# Nanobody edits against a bacterial PA2817 family protein

The nanobody covered a largely helical surface of its target, a bacterial PA2817 family protein. On this surface, aspartates and polar amide side chains lay among hydrophobic residues, including a tryptophan and a phenylalanine.

Target sequence: MNQKNDHIELLQALKSRLKAANESDVITEDMIQQLDDLIDQLTQHTSTAYDDTRDWVANILQFTPQLTPAIDRQLLWLLGGDCLHYLTDEEIAQFQTIDDASY

Starting nanobody: AVQLQASGGGFVQPGGSLRLSCAASGFRVRFSIVGWFRQAPGKEREFVSSINGLLSTTNYADSVKGRFTISRDNSKNTVYLQMNSLRAEDTATYYCAKKKNTPGGYTFPYWGQGTQVTVSS

The two are predicted to dock like this:
């Protein structure tokens, strides 16, 4: 029933992966606090939450690419919007097929 | 909607200082990249400085390194440009802009109104 929160679950999993790998100069406490803030904003349905989350994820992909493996491809699909530009045409087709099959 | 408002321009003598402000709404500067650009009459618009809210990293055009400092105040959702050791060639209209983080064809599609900086004796 609560299928609309899959992106929040993926963000919480991302947080766990980043904290577990917190030996890197790239992963800072401020980055973790930013992610906590975004998860909270999404949970409270604030008006900028989705756009801010998309910006945060895209910023990581563009400027901290060593963290790209920590970001689920499904998260990009569920966030949508400009995040879809980071998926390949093949990935988009695969996610669309999965979504269509769940009807 | 994304809005940016640059302010703080004015007249200043060479060697003087000014601090520009960019008040933002419709997004939080903490999660975005905001840049300063300038355009002198008859010239193309040029990049001055940017701040990455995620990484707290900054970039500067070579012409302003060591003289200008970009900063932000997340609680006021505002980005600043501290301009020191001003020169006549710094005379321009200054704009702030928000980056859209896509592989698309434009990098800073959201612009505010500009503020005039005039450096003359």
């Amino acid at each position: 029933m609560n299928q609309k929160n899959d992106h929040i679950e993926l963000l919480q999993a991302l947080k766990s992966r980043l904290k577990a790998a917190n030996e890197s100069d790239v992963i800072t406490e401020d980055m973790i606090q930013q992610l906590d803030d975004l998860i909270d904003q999404l949970t409270q349905h604030t008006s900028t939450a989705y756009d801010d989350t998309r910006d945060w994820v895209a910023n990581i992909l563009q400027f901290t690419p060593q963290l790209t493996p920590a970001i689920d491809r499904q998260l990009l699909w569920l966030l949508g919007g400009d995040c879809l530009h980071y998926l390949t045409d093949e990935e988009i087709a695969q996610f669309q097929t999965i979504d269509d099959a769940s009807y | 909607a994304v809005q940016l408002q640059a302010s703080g321009g004015g007249f200043v003598q060479p060697g003087g200082s000014l601090r520009l402000s960019c008040a933002a709404s419709g997004f939080r500067v903490r999660f975005s990249i905001v840049g300063w650009f300038r355009q002198a009459p008859g010239k193309e618009r040029e990049f001055v400085s940017s701040i990455n809210g995620l990484l707290s990293t900054t970039n500067y055009a070579d012409s302003v390194k060591g003289r200008f400092t970009i900063s932000r105040d997340n609680s006021k959702n505002t980005v600043y440009l501290q301009m020191n050791s001003l020169r006549a060639e710094d005379t321009a209209t200054y704009y702030c802009a928000k980056k859209k983080n896509t592989p698309g064809g434009y990098t800073f599609p959201y612009w505010g109104q500009g503020t005039q900086v005039t450096v003359s004796s």

Every structure and binding effect described here was predicted by computation, not measured. Residues are numbered sequentially along each chain, not by an antibody scheme.

In the starting model, the binder's CDR1 loop lay against target Q34, L38 and W56 and the nearby aspartates. CDR2 covered the target from W56 to T64, and CDR3 reached across to D82, H85 and Y86. Each step edited the parent, meaning the best design up to that point.

## Step 1: N101P

Binder N101 in CDR3, which rested against target A58, became proline. The edit was predicted to be deleterious, and the variant could not be placed reliably on the target. Proline restricts the backbone and lacks an amide hydrogen, so it may have distorted the loop.

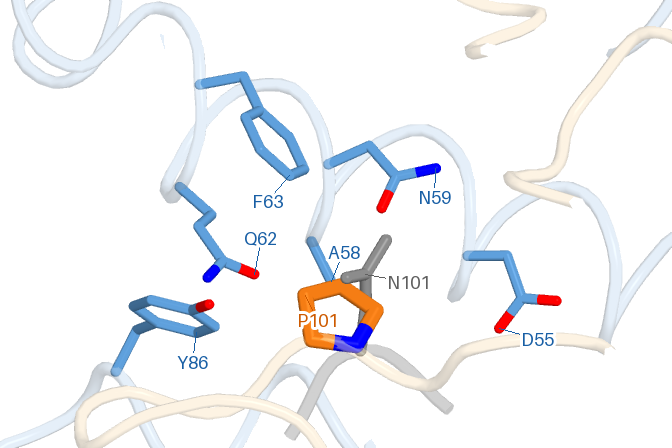
N101P is shown with the old side chain in gray, the new one in orange and target residues, including A58, Q62 and F63, in blue. Here and below, any dashes link polar atoms that lie close in one sampled model; the discussion ignores those that don't recur across predictions.

## Step 2: R30H and F31H

Histidine replaced both R30 and F31 in the binder's CDR1. R30 had formed salt bridges with target D30 and D37, while F31 had packed against Q34, D37, L38, D52 and W56. The pair gave a predicted loss, with no dependable binding geometry. Either the reduced charge or the more polar ring could have been responsible.

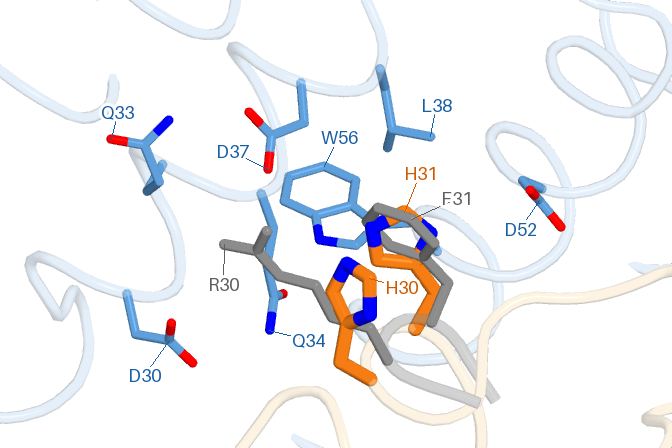
R30H and F31H are shown with target D30, Q34, D37, L38 and W56.

## Step 3: F31I

Binder F31, whose ring sat against target L38 and W56, was changed to isoleucine. This was predicted to impair binding, and the new contacts were uncertain. Hydrophobicity alone was apparently insufficient: a shorter, branched side chain may not cover the same surface as a flat ring.

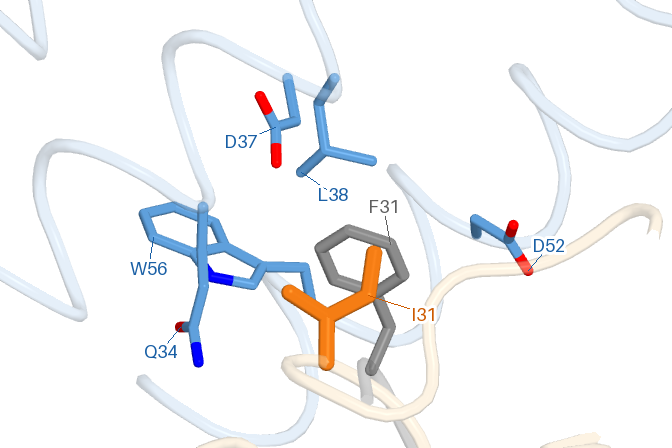
F31I appears among target Q34, D37, L38, D52 and W56.

## Step 4: L54R

Arginine replaced binder L54 in CDR2, which had contacted target W56, N59 and I60 and made a backbone hydrogen bond to Q34. The result was a predicted loss. No reliable complex emerged, but a long, charged side chain plausibly suited this largely nonpolar patch poorly.

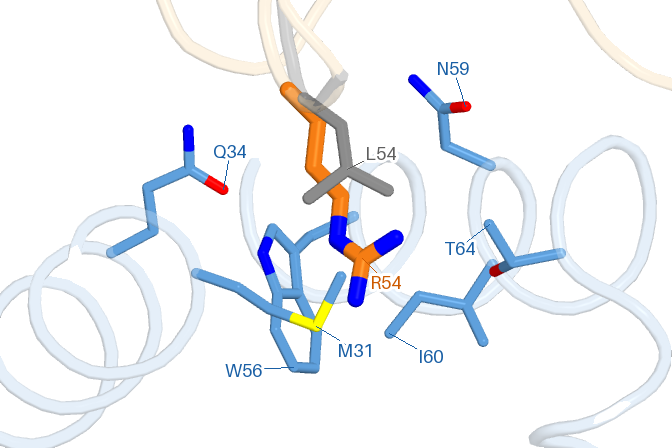
L54R is laid onto the parent's pose beside target Q34, W56, N59 and I60.

## Step 5: F31K and S32N

Binder F31, seated against target L38 and W56, became lysine, and binder S32, hydrogen bonded to target D55, became asparagine. Together the edits were predicted to be deleterious, and the binder's position was left unclear. The nearby aspartates may have offered lysine too little to offset the lost ring, although the effect of S32N was not separated.

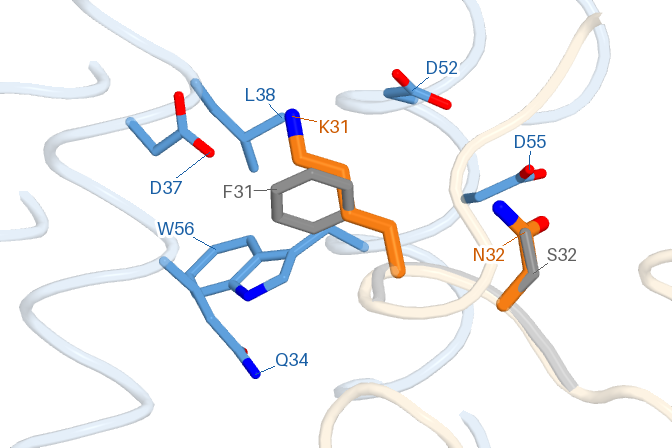
F31K and S32N are overlaid on the parent's pose near target L38, D52, D55 and W56.

## Step 6: R28Y

Binder R28 in CDR1, which formed salt bridges with target D37 and D52, was exchanged for tyrosine. Binding was predicted to suffer, and the model gave no trustworthy contacts. A rigid, bulky ring may have fitted badly beside these aspartates while supplying nothing in place of the salt bridges.

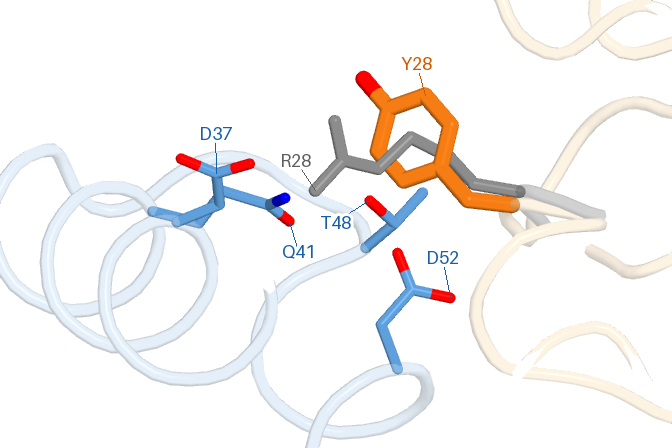
R28Y is drawn with target D37, Q41, T48 and D52.

## Step 7: I33H

Histidine took the place of binder I33, a CDR1 residue lying against target F63. The edit was predicted to impair binding. The variant had no well-defined placement, though a polar imidazole was probably a poorer partner than isoleucine for the phenyl ring.

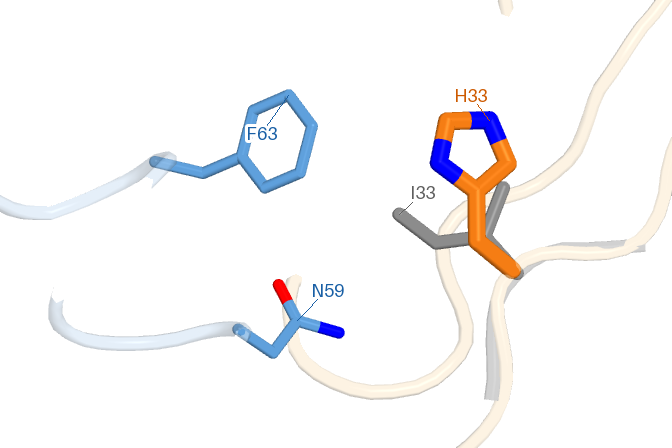
I33H is superimposed on the parent's pose next to target N59 and F63.

## Step 8: R30H

Binder R30, the salt-bridge partner of target D30 and D37, was changed to histidine on its own. This was a predicted loss, with the complex left uncertain. Histidine is shorter than arginine and mostly uncharged at neutral pH, so it probably could not pair as well with these acids.

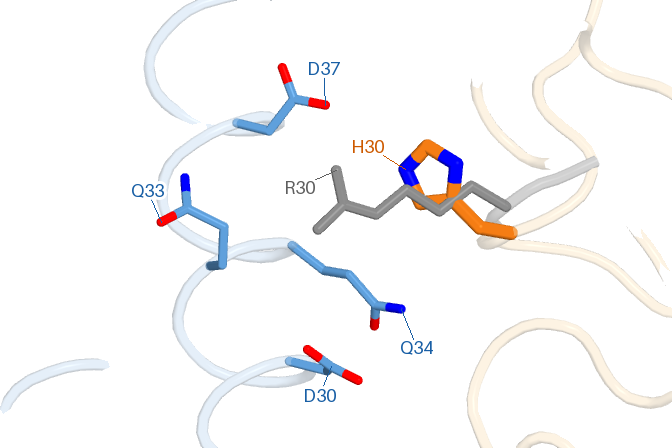
R30H is shown beside target D30, Q33, Q34 and D37.

## Step 9: F31D

Aspartate replaced binder F31, which had touched target D37 and D52 as well as Q34, L38 and W56. The edit was predicted to be deleterious and yielded no credible arrangement of the chains. It likely both removed nonpolar packing and brought a negative charge close to the target's carboxylates.

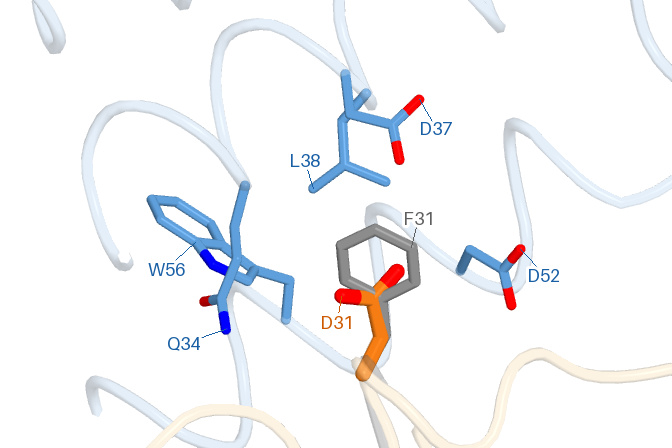
F31D is laid onto the parent's pose among target D37, L38, D52 and W56.

## Step 10: N52Y

Binder N52 in CDR2, hydrogen bonded to target N59, became tyrosine. A predicted loss followed, and no new contacts could be assigned with confidence. The larger ring may have broken the hydrogen bond and crowded the target helix.

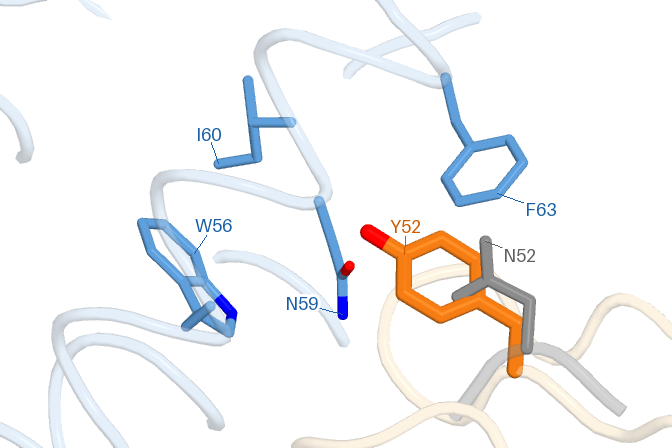
N52Y appears with target W56, N59, I60 and F63.

## Step 11: R28S and T102Y

With the starting design still the parent, binder R28 became serine and binder T102 in CDR3 became tyrosine. R28 had paired with target D37 and D52, and T102 had lain against D82 and H85. The combination was predicted to improve binding and became the new parent.

S28 made both side-chain and backbone hydrogen bonds to target D52, and Y102 made a backbone hydrogen bond to target Y86. Elsewhere, binder S32 traded its hydrogen bond to target D55 for packing, and binder N101 came against target Q62. The hydrogen bonds from binder L54 to target Q34 and from binder K99 to target Q62 were lost. A small hydroxyl side chain may have let CDR1 settle closely against D52, but neither edit was tested alone, so the credit belongs to the pair.

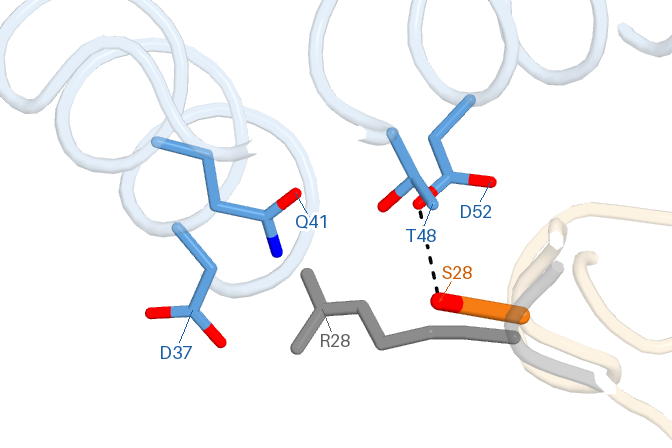
R28S is shown with target D37, Q41, T48 and D52.

## Step 12: N101I

Binder N101, now resting on target Q62, was replaced by isoleucine. The edit was predicted to be beneficial and was carried forward. I101 packed against target A58, N59, Q62 and F63, and binder L54 regained its backbone hydrogen bond to target Q34. A branched hydrocarbon probably covered the nonpolar surface around A58 and F63 better than an amide had, without constraining the backbone as proline would.

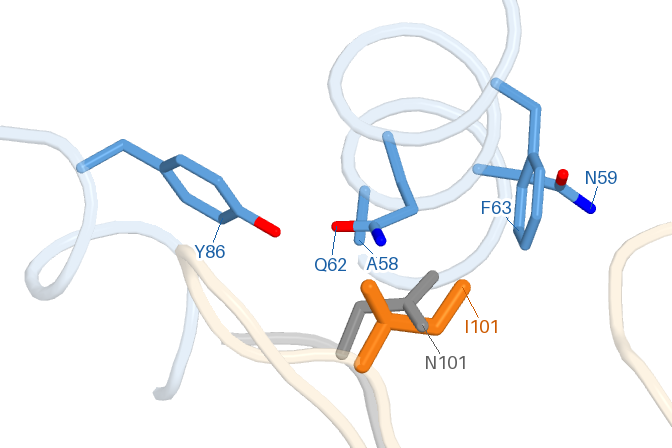
N101I is drawn among target A58, N59, Q62 and F63.

## Step 13: F27N

Asparagine replaced binder F27 in CDR1, which only grazed target T48 and D52. The predicted loss was large, and the binder could no longer be positioned reliably. Such slight contacts did not explain the result. The phenylalanine may instead have supported the shape of CDR1 from within the nanobody.

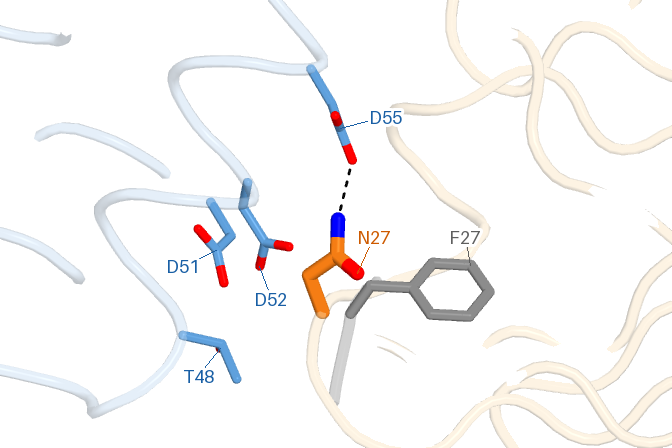
F27N appears near target T48, D51, D52 and D55.

## Step 14: Y102E and G105A

In the binder's CDR3, Y102 became glutamate and G105 became alanine. In this parent, Y102 leaned on target H85, while G105 just brushed target Q62. The pair was predicted to be roughly neutral, and the parent was retained.

E102 made only glancing contact with target Q62, H85 and Y86, and A105 had no consistent partner. Binder K100 lost its packing and salt bridge with target D82, while binder F31 gained a backbone hydrogen bond to target N59. These changes may have offset one another, or this end of the interface may have contributed little.

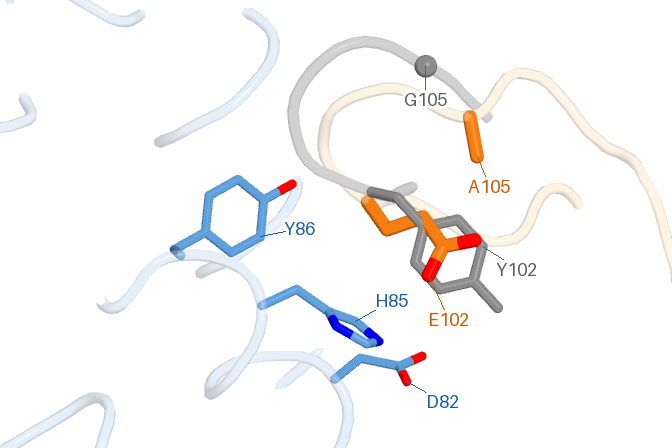
Y102E and G105A are shown with target D82, H85 and Y86.

## Step 15: R30Y

Binder R30, which now lay against target Q34 and formed a salt bridge with D37, was changed to tyrosine. This was predicted to impair binding. Y30 kept the packing on Q34, and both it and binder G53 made backbone hydrogen bonds to that residue. However, the salt bridge disappeared, along with the side-chain hydrogen bond from binder S28 to target D52 and the backbone bond from binder L54 to Q34. As with histidine, the missing positive charge was a likely cause.

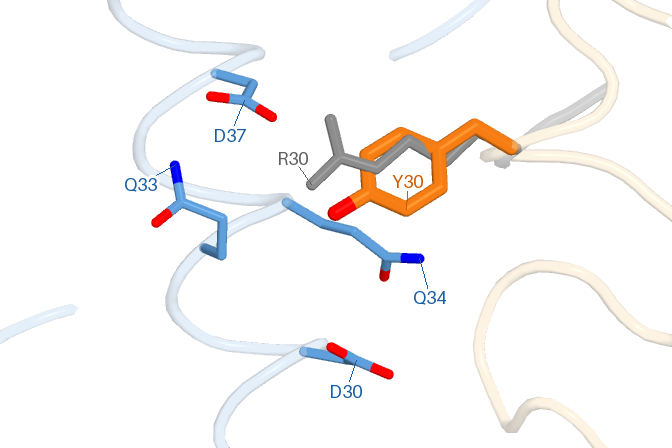
R30Y is drawn beside target D30, Q33, Q34 and D37.

## Step 16: S28T

Threonine replaced binder S28, which held target D52 through side-chain and backbone hydrogen bonds. Predicted binding was about unchanged, so serine stayed. T28 preserved those bonds, suggesting that either small hydroxyl residue suited the site. Binder R30 also recovered its salt bridge with target D30, without evident net benefit.

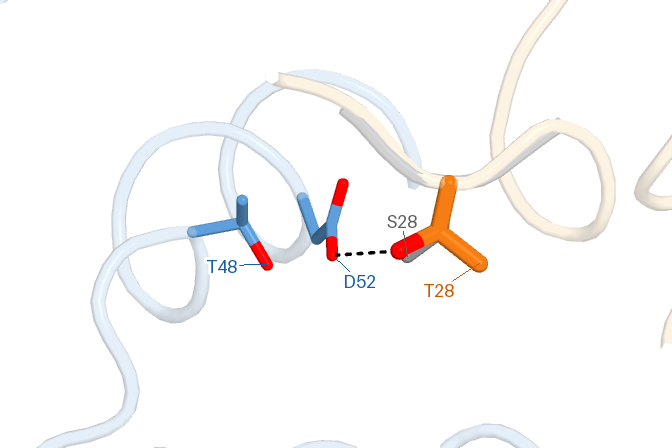
S28T appears with target T48 and D52.

## Step 17: L54V

Binder L54, packed against target W56, N59 and I60 with a backbone hydrogen bond to Q34, was shortened to valine. The edit gave a predicted gain and was kept. V54 retained the hydrogen bond and the packing on W56 and N59, but no longer packed against I60. The contacts alone did not account for the gain; a compact, branched side chain may have fitted the loop with less strain.

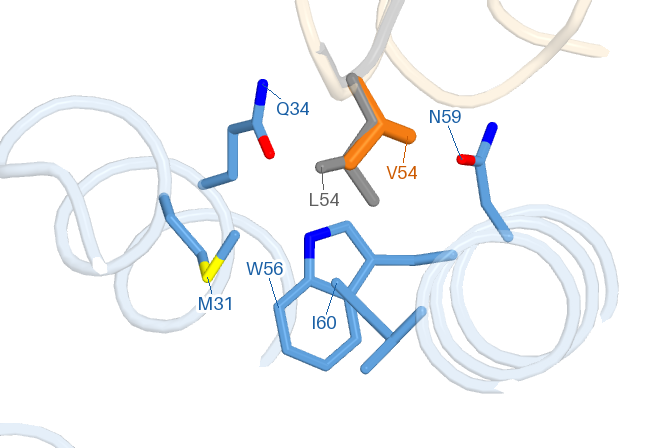
L54V is shown among target Q34, W56, N59 and I60.

## Step 18: F31R

Arginine replaced binder F31, which sat against target Q34, L38, D52 and W56. The edit was predicted to be strongly deleterious, and no convincing complex remained. Despite the surrounding acids, this site appeared to need a nonpolar aromatic ring, in line with the other replacements tried there.

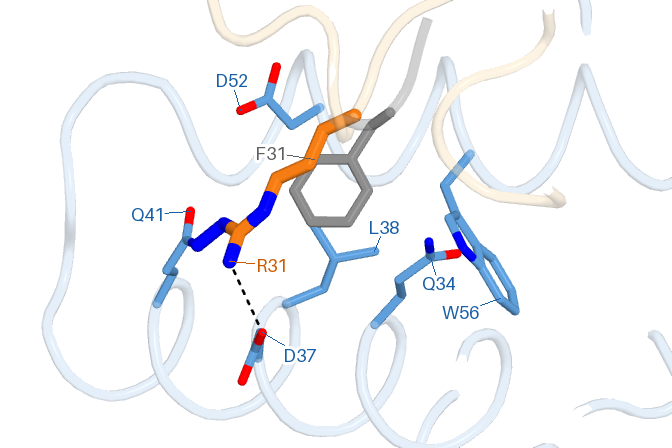
F31R is drawn with target Q34, D37, L38, D52 and W56.

## The design with R28S, L54V, N101I and T102Y

The best design overall came from step 17. It was predicted to bind far better than the start, and its interface was modelled with confidence.

Final nanobody: AVQLQASGGGFVQPGGSLRLSCAASGFSVRFSIVGWFRQAPGKEREFVSSINGVLSTTNYADSVKGRFTISRDNSKNTVYLQMNSLRAEDTATYYCAKKKIYPGGYTFPYWGQGTQVTVSS

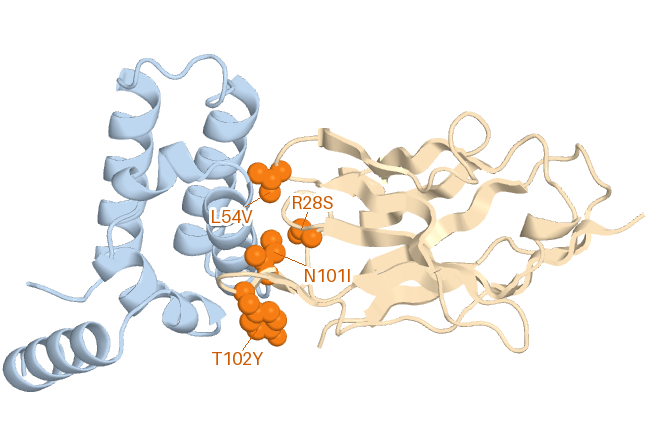
The whole final complex shows the target in pale blue, the binder in pale orange and the side chains that differ from the start as orange spheres.

## What this target wants from a binder

The predictions favored a hydrophobic core built on target W56 and F63. Around W56, they preferred phenylalanine at binder position 31 and a compact valine at 54. Against F63, they preferred isoleucine at binder positions 33 and 101. Binder F27 was also worth keeping, although it scarcely met the target.

Around that core, the models favored specific polar partners: arginine at binder position 30 for target D37, serine or threonine at 28 for target D52, and asparagine at 52 for target N59. The predicted gain with serine came only together with tyrosine at 102, a position that seemed tolerant of change. Binder L55 packed against target F63 and T64, and P103 against H85 and Y86, while binder K98 and K100 paired with target D55 and D82, respectively. These residues were never edited, so their preferences remained untested.

The predictions argued against charged, polar or branched aliphatic replacements for binder F31, and against giving up the charge at 30. They also disfavored tyrosine at 28 or 52, asparagine at 27, histidine at 33 and proline at 101. Although the target surface was acidic, putting arginine at the hydrophobic binder positions 31 or 54 was predicted to impair binding.